# Mutating an antibody Fv against a Streptomyces LuxR-type helix-turn-helix protein

Target sequence: MPCPYQESDDGPLEGPVDLSRLTARERQVLLLLGGGPSNGELSRRLRISERTVKAHISRILIKTGQSTRLQAAMVSALHHDQLCPSPDCRWSLAAGSPPHDPGAGEVSAA

Starting Fv: VH: EVQLQESGPSLVKPSQTLSLTCSVTGDSVTSLAWNWIRKFPGNKLEYMGYIYSNGNTGYNPSLESRISITRDTSKNQYYLQLNSVTTEDTATYFCARGELFEYFDYWGQGTTLTVSS VL: QAVVTQESALTTSPGETVTLTCRSSTGAVIDDGGANWVQEKPDHLFTGLIGGTSNRIPGVPARFSGSLIGDKAALTITGAQTEDEAIYFCALVYGLTWVFGGGTKLTVL

In silico complex, binder last:
């Protein structure tokens, strides 16, 4: 099967995504959306009301040009390296960190 | 420097449509959020709505049935249309730039509209 | 519908610290989108000061700072100057729109 997105510059998303205009709170909400949490989970973790969570998600959709919460979660996953604050984040590498293979990665021939 | 300037009629009759233009220099109307805000007699401000860099629009719910915000990127202008005006729409109308849902930084000088028969 | 309340007038003197406040009728939902502060000088000269509750807009003097005090947003002017005499509006984000307060007239002796 040929790639359904072969002619698209944006893959499965609805256009180019620019994260530079998100507020600090919007970036934090977007980061967490990548894990597929409920509004209740976001509310508890961020210590804000579910109404406020819904408002932030709506603003993220507007700013990223995406139509659905699922698409925002995809933006989060595809751009994790731009969102995650941790400098040693395992998931910020291209394709994710390869599993560590101590036998394959270590040359014992000295 | 970014500059915004409103233009349009100073007098409109009740039931007519108000049309205003914001002319922008020093930045593109596709770069940030471009807003309309009005100031009533008595110094009360009301947010009207925006057009965002990606073309999405949003409006104050109190105006949603009557308002339209559009732009012309080739002229670097954006526009306000307010239908079915009444004397309660008499105000000074401002265009303003800012980051969406965060701040307004540059404002126009405002244009005063009177709605009167 | 939300109402945003500000002091109607405050008086200060050059060199003094003054704090303006901004309260929402919907309670302590200031984190819902943050507070914005704008300054109006004569002839409708509007200038943005603060966004996101505490983020000073580039070019704004360092004497202006934004914060939360309890359930209110606050604008603090540390070392007020005579040119700070103006009307200061607070705007709060609600959902996908803004609600402005009534403005505070600051007089600097």
């Amino acid at each position: 099967m040929p790639c359904p997105y072969q002619e698209s510059d944006d893959g499965p998303l609805e256009g180019p995504v620019d994260l530079s205009r998100l507020t600090a709170r919007e970036r934090q909400v977007l980061l967490l959306l990548g894990g597929g949490p409920s509004n209740g989970e976001l509310s508890r973790r961020l210590r804000i009301s579910e109404r406020t969570v819904k408002a932030h998600i709506s603003r993220i959709l507007i700013k990223t040009g995406q139509s659905t919460r699922l698409q925002a979660a995809m933006v989060s996953a595809l751009h994790h390296d731009q969102l995650c604050p941790s400098p040693d984040c395992r998931w910020s590498l291209a394709a994710g960190s390869p599993p560590h293979d101590p036998g394959a990665g270590e040359v014992s021939a000295a | 420097e970014v500059q915004l300037q409103e233009s349009g009629p100073s007098l409109v009759k009740p039931s007519q449509t108000l049309s205003l233009t914001c002319s922008v220099t020093g930045d593109s109307v596709t770069s940030l959020a471009w807003n309309w805000i009005r100031k009533f007699p008595g110094n009360k401000l009301e947010y009207m709505g925006y057009i965002y860099s990606n073309g999405n629009t949003g409006y104050n719910p109190s105006l949603e049935s009557r308002i339209s915000i559009t732009r012309d990127t080739s002229k670097n202008q954006y526009y306000l249309q307010l239908n079915s005006v009444t004397t309660e729409d008499t105000a000074t109308y401002f265009c303003a730039r800012g980051e969406l849902f965060e701040y307004f930084d540059y404002w126009g000088q405002g244009t005063t509209l009177t709605v009167s028969s | 519908q939300a109402v945003v309340t500000q002091e109607s007038a405050l008086t200060t003197s050059p060199g003094e610290t003054v704090t303006l406040t901004c309260r929402s009728s919907t309670g302590a939902v200031i984190d819902d989108g943050g507070a914005n502060w704008v300054q109006e000088k004569p002839d409708h000269l509007f200038t943005g000061l603060i966004g996101g509750t505490s983020n000073r807009i580039p070019g704004v003097p360092a004497r202006f700072s934004g914060s939360l005090i309890g359930d209110k947003a606050a604008l603090t002017i540390t070392g007020a100057q005579t040119e700070d005499e103006a009307i200061y509006f607070c705007a709060l984000v609600y959902g996908l729109t803004w609600v402005f307060g009534g403005g505070t007239k600051l007089t600097v002796l």

Numbering runs sequentially along each chain. All structures and outcomes here were computed, and none was verified by measurement.

The site centred on the target's helical residues Arg59, Ile62 and Lys63. Heavy Phe101 and light Leu96 packed against Arg59 and Ile62, heavy Tyr52 and Leu100 lay against Lys63, and heavy Asn54 and Asn56 hydrogen-bonded to the Ile62 backbone. On the flanks, heavy Glu99 formed a salt bridge with target Arg21, and light Asp32 with Arg51 and Arg59. This Fv was the first parent sequence, the running best against which mutations were compared.

## Step 1

Heavy F101D with light V29Q decreased predicted affinity sharply. Phe101 in CDR-H3 had covered target Arg59 and Ile62, whereas light Val29 had no stable contact. The variant could not be placed reliably. Trading a packed ring for a small charged group was the likelier cause.

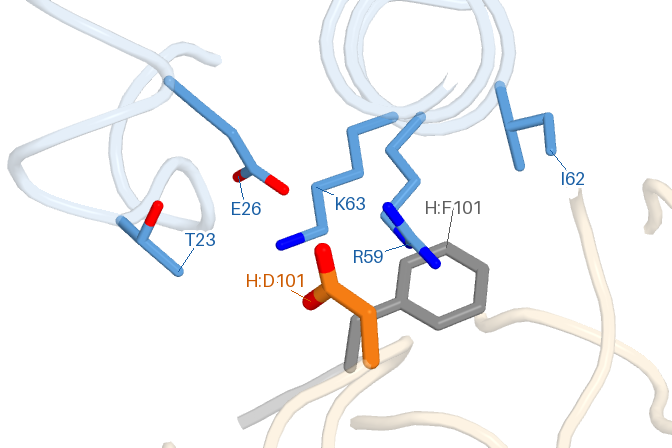
Heavy F101D near target Arg59, Ile62 and Lys63, with the old side chain gray, the new one orange and target residues blue. Here and below, any dashes link polar atoms that lie close in one sampled model; only those that persist from model to model count as bonds in the text.

## Step 2

Light D32A and G95P left predicted affinity about unchanged. Alanine in CDR-L1 gave up both salt bridges and a hydrogen bond to target Thr52, but both mutated positions kept their backbone bonds to Arg59. Light Asp31 took up bonding to Thr52 and heavy Tyr50 met Ile62, perhaps compensating.

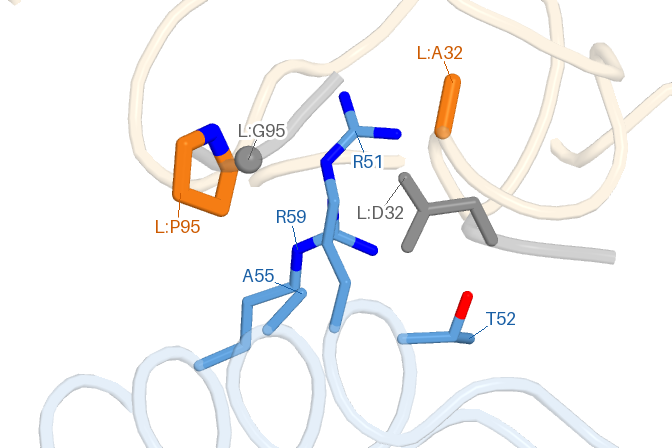
Light D32A and G95P with target Arg51, Thr52, Ala55 and Arg59.

## Step 3

Light V93W and W98L, both in CDR-L3, were expected to enhance affinity and entered the parent sequence. Trp93 only grazed target Arg59, as valine had, and position 98 stayed out of steady contact. Elsewhere, heavy Tyr50 packed against Ile62 and heavy Asn54 added a bond to the Lys63 backbone, although heavy Glu102 approached the similarly charged Glu26. The benefit may have been indirect, through altered loop packing.

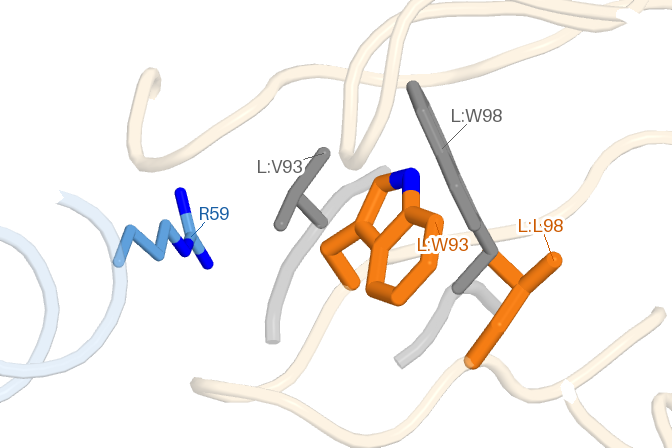
Light V93W and W98L with target Arg59.

## Step 4

Predicted affinity decreased with heavy S31T and F101Y. Position 31 brushed target Arg21 before and after. Tyr101 still lay against Arg59 and Lys63 but lost Ile62, suggesting that its hydroxyl suited this nonpolar spot poorly.

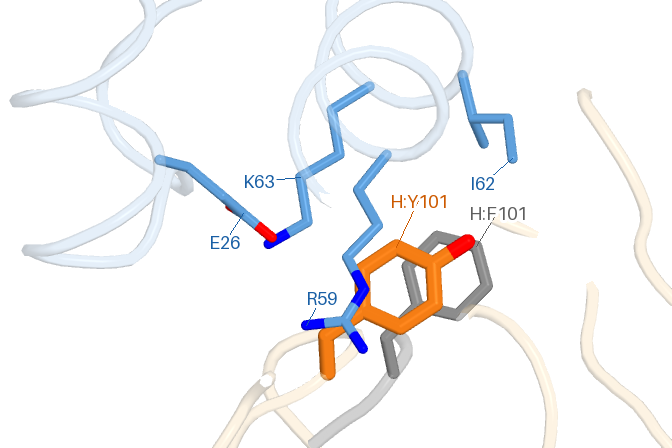
Heavy F101Y with target Glu26, Arg59, Ile62 and Lys63.

## Step 5

Heavy L100V plus light L96P was expected to reduce affinity greatly. The heavy leucine had held target Lys63 through packing and a backbone hydrogen bond, and the light one had covered Ser58 and Ile62. No dependable complex emerged. Valine's shorter reach or proline's backbone constraint could each have been responsible.

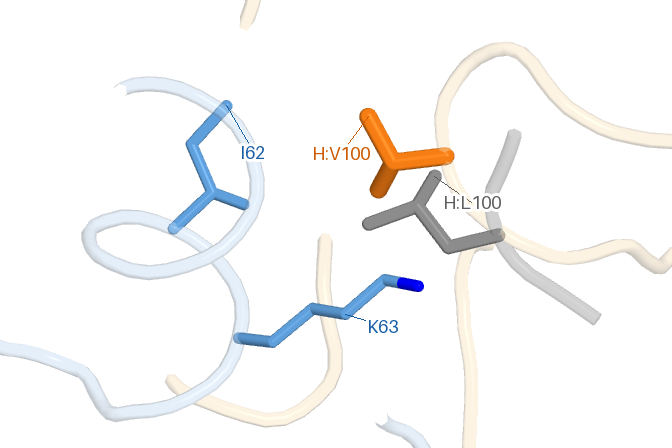
Heavy L100V with target Ile62 and Lys63.

## Step 6

Heavy L32V and E102D made little difference to predicted affinity. Val32 in CDR-H1 still packed against target Arg21, and Asp102 against Thr23. The shorter acid no longer sat near Glu26, but relieving that repulsion brought no net gain.

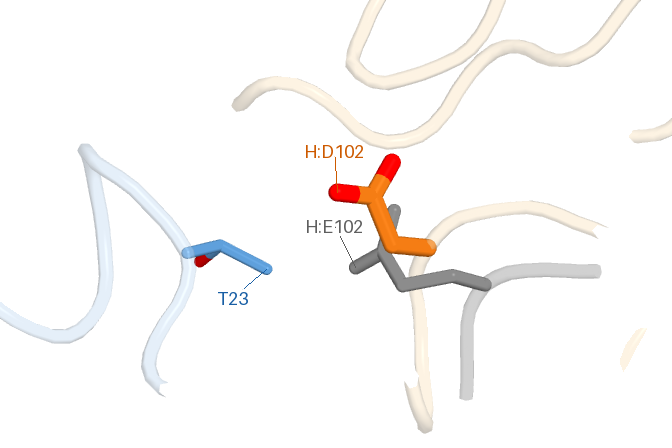
Heavy E102D with target Thr23.

## Step 7

With heavy N54D and light W93F, predicted affinity fell steeply. The binding geometry became uncertain. Asn54 in CDR-H2 had bonded to the backbone of target Ile62 and Lys63, while Trp93 made only marginal contact. Aspartate lacks asparagine's hydrogen-bond donor and would plausibly be repelled by backbone carbonyls.

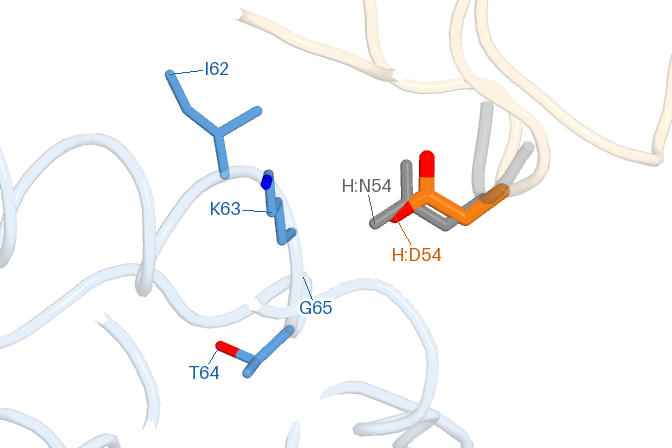
Heavy N54D laid onto the earlier design's pose, with target Ile62 through Gly65.

## Step 8

Pairing heavy N54D with heavy L100A also caused a large decrease in predicted affinity. No trustworthy arrangement was found. Besides losing the amide, this variant removed most of the side chain that had rested on target Lys63. The repeated result cast suspicion on Asp54 without isolating it.

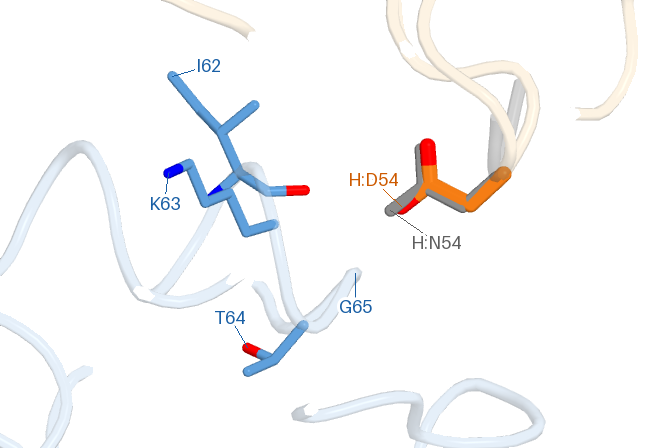
Heavy N54D superimposed on the earlier design's pose, beside target Ile62 through Gly65.

## Step 9

Heavy S31R and light L96D were expected to reduce affinity substantially. Arg31 brought positive charge close to target Arg21, which serine had merely skimmed. Asp96 lost leucine's packing on Ser58 and Ile62 and only brushed Ser58 and Arg59. Both repulsion and lost hydrophobic cover probably contributed.

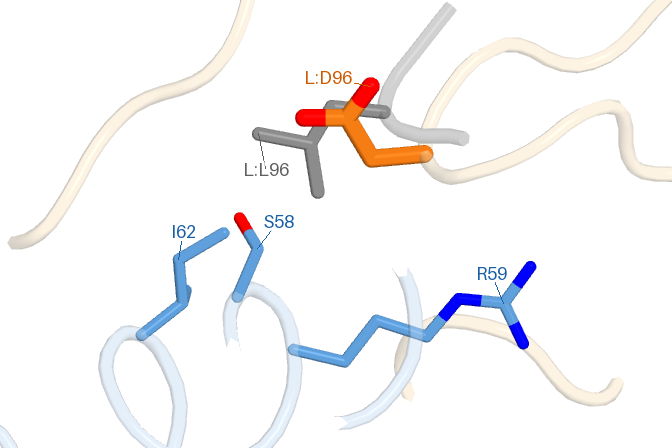
Light L96D with target Ser58, Arg59 and Ile62.

## Step 10

Heavy E99Y with light D32N lowered predicted affinity considerably. The model could not settle on a complex. Both mutations removed acids that had formed salt bridges, Glu99 with target Arg21 and Asp32 with Arg51. Since step 2 had tolerated losing Asp32, Glu99 seemed the more important.

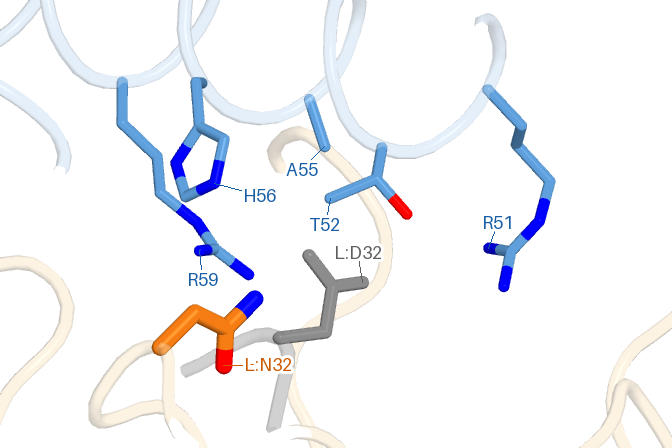
Light D32N with target Arg51, Thr52, Ala55, His56 and Arg59.

## Step 11

Heavy L32P and F101Y decreased predicted affinity. Proline kept leucine's packing against target Arg21, and heavy Ser31 gained a hydrogen bond there. Tyr101 again lost Ile62, strengthening the inference that this contact mattered.

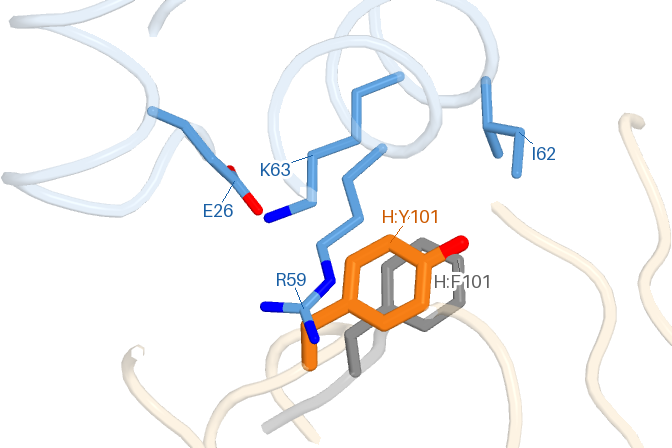
Heavy F101Y beside target Glu26, Arg59, Ile62 and Lys63.

## Step 12

A large drop in predicted affinity followed heavy Y50W and F101I. Both original rings had packed against target Ile62, and the variant had no well-defined placement. Hydrophobicity alone seemed insufficient: tryptophan may have crowded the site, or branched isoleucine may have failed to replace a flat ring.

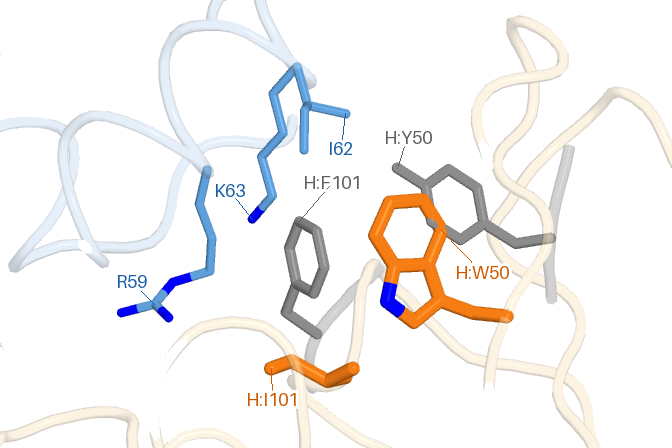
Heavy F101I and Y50W with target Arg59, Ile62 and Lys63.

## Step 13

Heavy L100G and light L96V were expected to reduce affinity severely. The complex was again poorly determined. Glycine left no side chain to cover target Lys63, and valine offered less reach toward Ser58 and Ile62. As in step 5, the two leucines' contributions could not be separated.

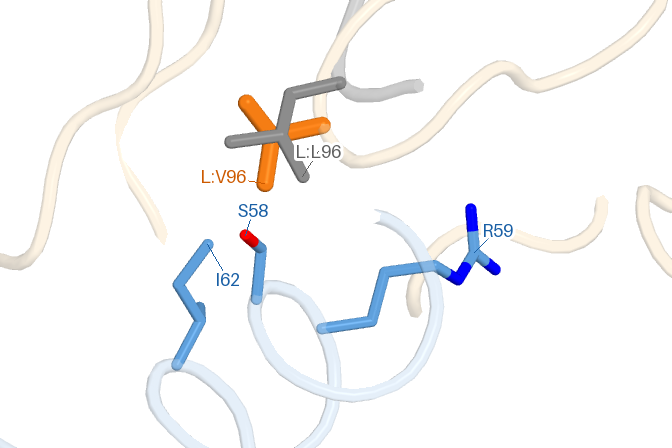
Light L96V with target Ser58, Arg59 and Ile62.

## Step 14

Predicted affinity decreased greatly with heavy N54F and light D32S. Phe54 exchanged the backbone hydrogen bonds for packing on target Thr64 and Gly65. Ser32 lost hold of Arg51 and Arg59, although light Gly33 and Trp93 engaged Arg59. The added packing apparently could not replace the lost polar contacts.

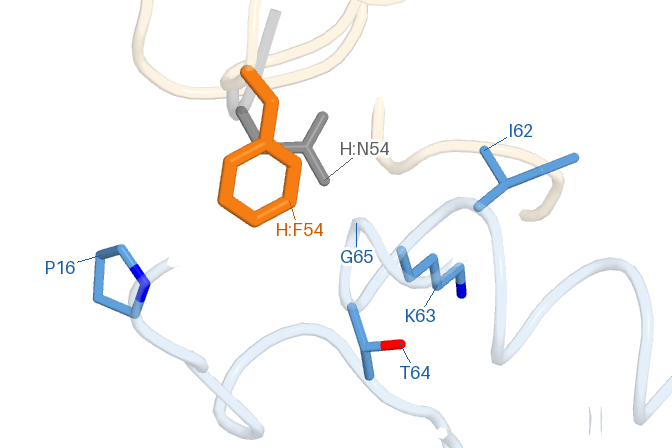
Heavy N54F with target Pro16 and Ile62 through Gly65.

## Step 15

Light D32S and W93Y held predicted affinity roughly level. Ser32 again made no lasting contact, Tyr93 packed against target Arg59 more fully than tryptophan had, and heavy Glu99 lost its packing on Arg21. Tolerance of serine here pointed to N54F as the likelier liability in step 14.

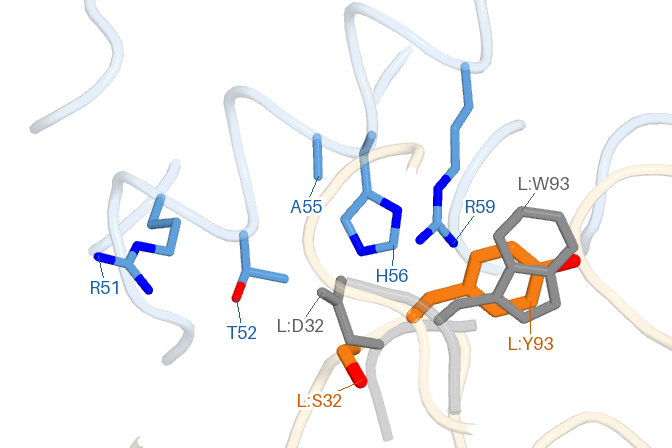
Light D32S and W93Y with target Arg51, Thr52, Ala55, His56 and Arg59.

## Step 16

Heavy S53L and light D31E increased predicted affinity, and both joined the parent sequence. Neither original residue had a steady contact. Leu53 in CDR-H2 just reached target Arg21, while Glu31 stayed unengaged. Neighbouring light Asp32 gained packing and a hydrogen bond with His56, and heavy Glu99 lost packing on Arg21 but kept its salt bridge. A shift in CDR-L1 may have helped, though neither mutation could be credited alone.

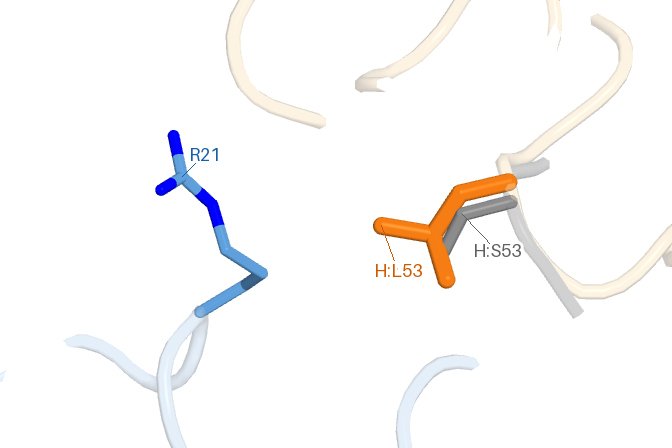
Heavy S53L with target Arg21.

## Step 17

Heavy Y52Q and N54R were expected to reduce affinity strongly. Gln52 traded packing on target Lys63 for a bond to the Ile62 backbone, and Arg54 left its backbone partners for Pro16 and Gly65. Heavy Tyr50 and Asn56 lost Ile62, and heavy Leu100 lost its bond to Lys63. Gains elsewhere, including a salt bridge from heavy Glu102 to Lys63, apparently did not offset this disruption.

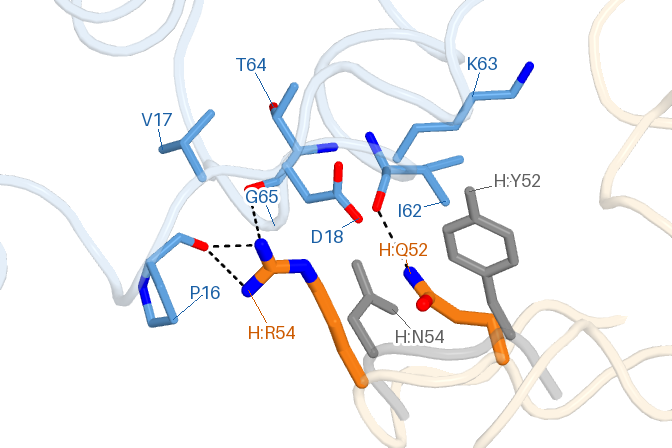
Heavy N54R and Y52Q with target Pro16 through Asp18 and Ile62 through Gly65.

## The resulting design

The best design came from step 16 and carried heavy S53L and light D31E, V93W and W98L. Its predicted affinity was far above the starting Fv's, with moderate confidence in the modelled interface.

Final Fv: VH: EVQLQESGPSLVKPSQTLSLTCSVTGDSVTSLAWNWIRKFPGNKLEYMGYIYLNGNTGYNPSLESRISITRDTSKNQYYLQLNSVTTEDTATYFCARGELFEYFDYWGQGTTLTVSS VL: QAVVTQESALTTSPGETVTLTCRSSTGAVIEDGGANWVQEKPDHLFTGLIGGTSNRIPGVPARFSGSLIGDKAALTITGAQTEDEAIYFCALWYGLTLVFGGGTKLTVL

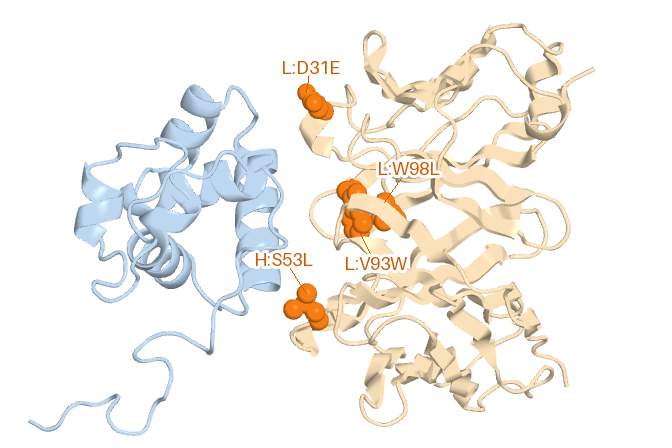
The final complex, with the target pale blue, the binder pale orange and side chains differing from the start as orange spheres.

## What the predictions favor

The predictions favor close packing over target Ile62 and Lys63: phenylalanine at heavy 101, tyrosines at heavy 50 and 52, and leucines at heavy 100 and light 96. They also favor small amides at heavy 54 and 56 to bond with the target backbone, and an acid at heavy 99 facing Arg21. Light Asp32, which ended against Arg25, Thr52 and His56, appeared more replaceable.

Because mutations came in pairs, these preferences are inferences. They argue against shrinking the leucines, adding polarity over Ile62, putting charge or bulk at heavy 54, or placing positive charge beside Arg21. Both predicted gains came from peripheral mutations that preserved the central contacts.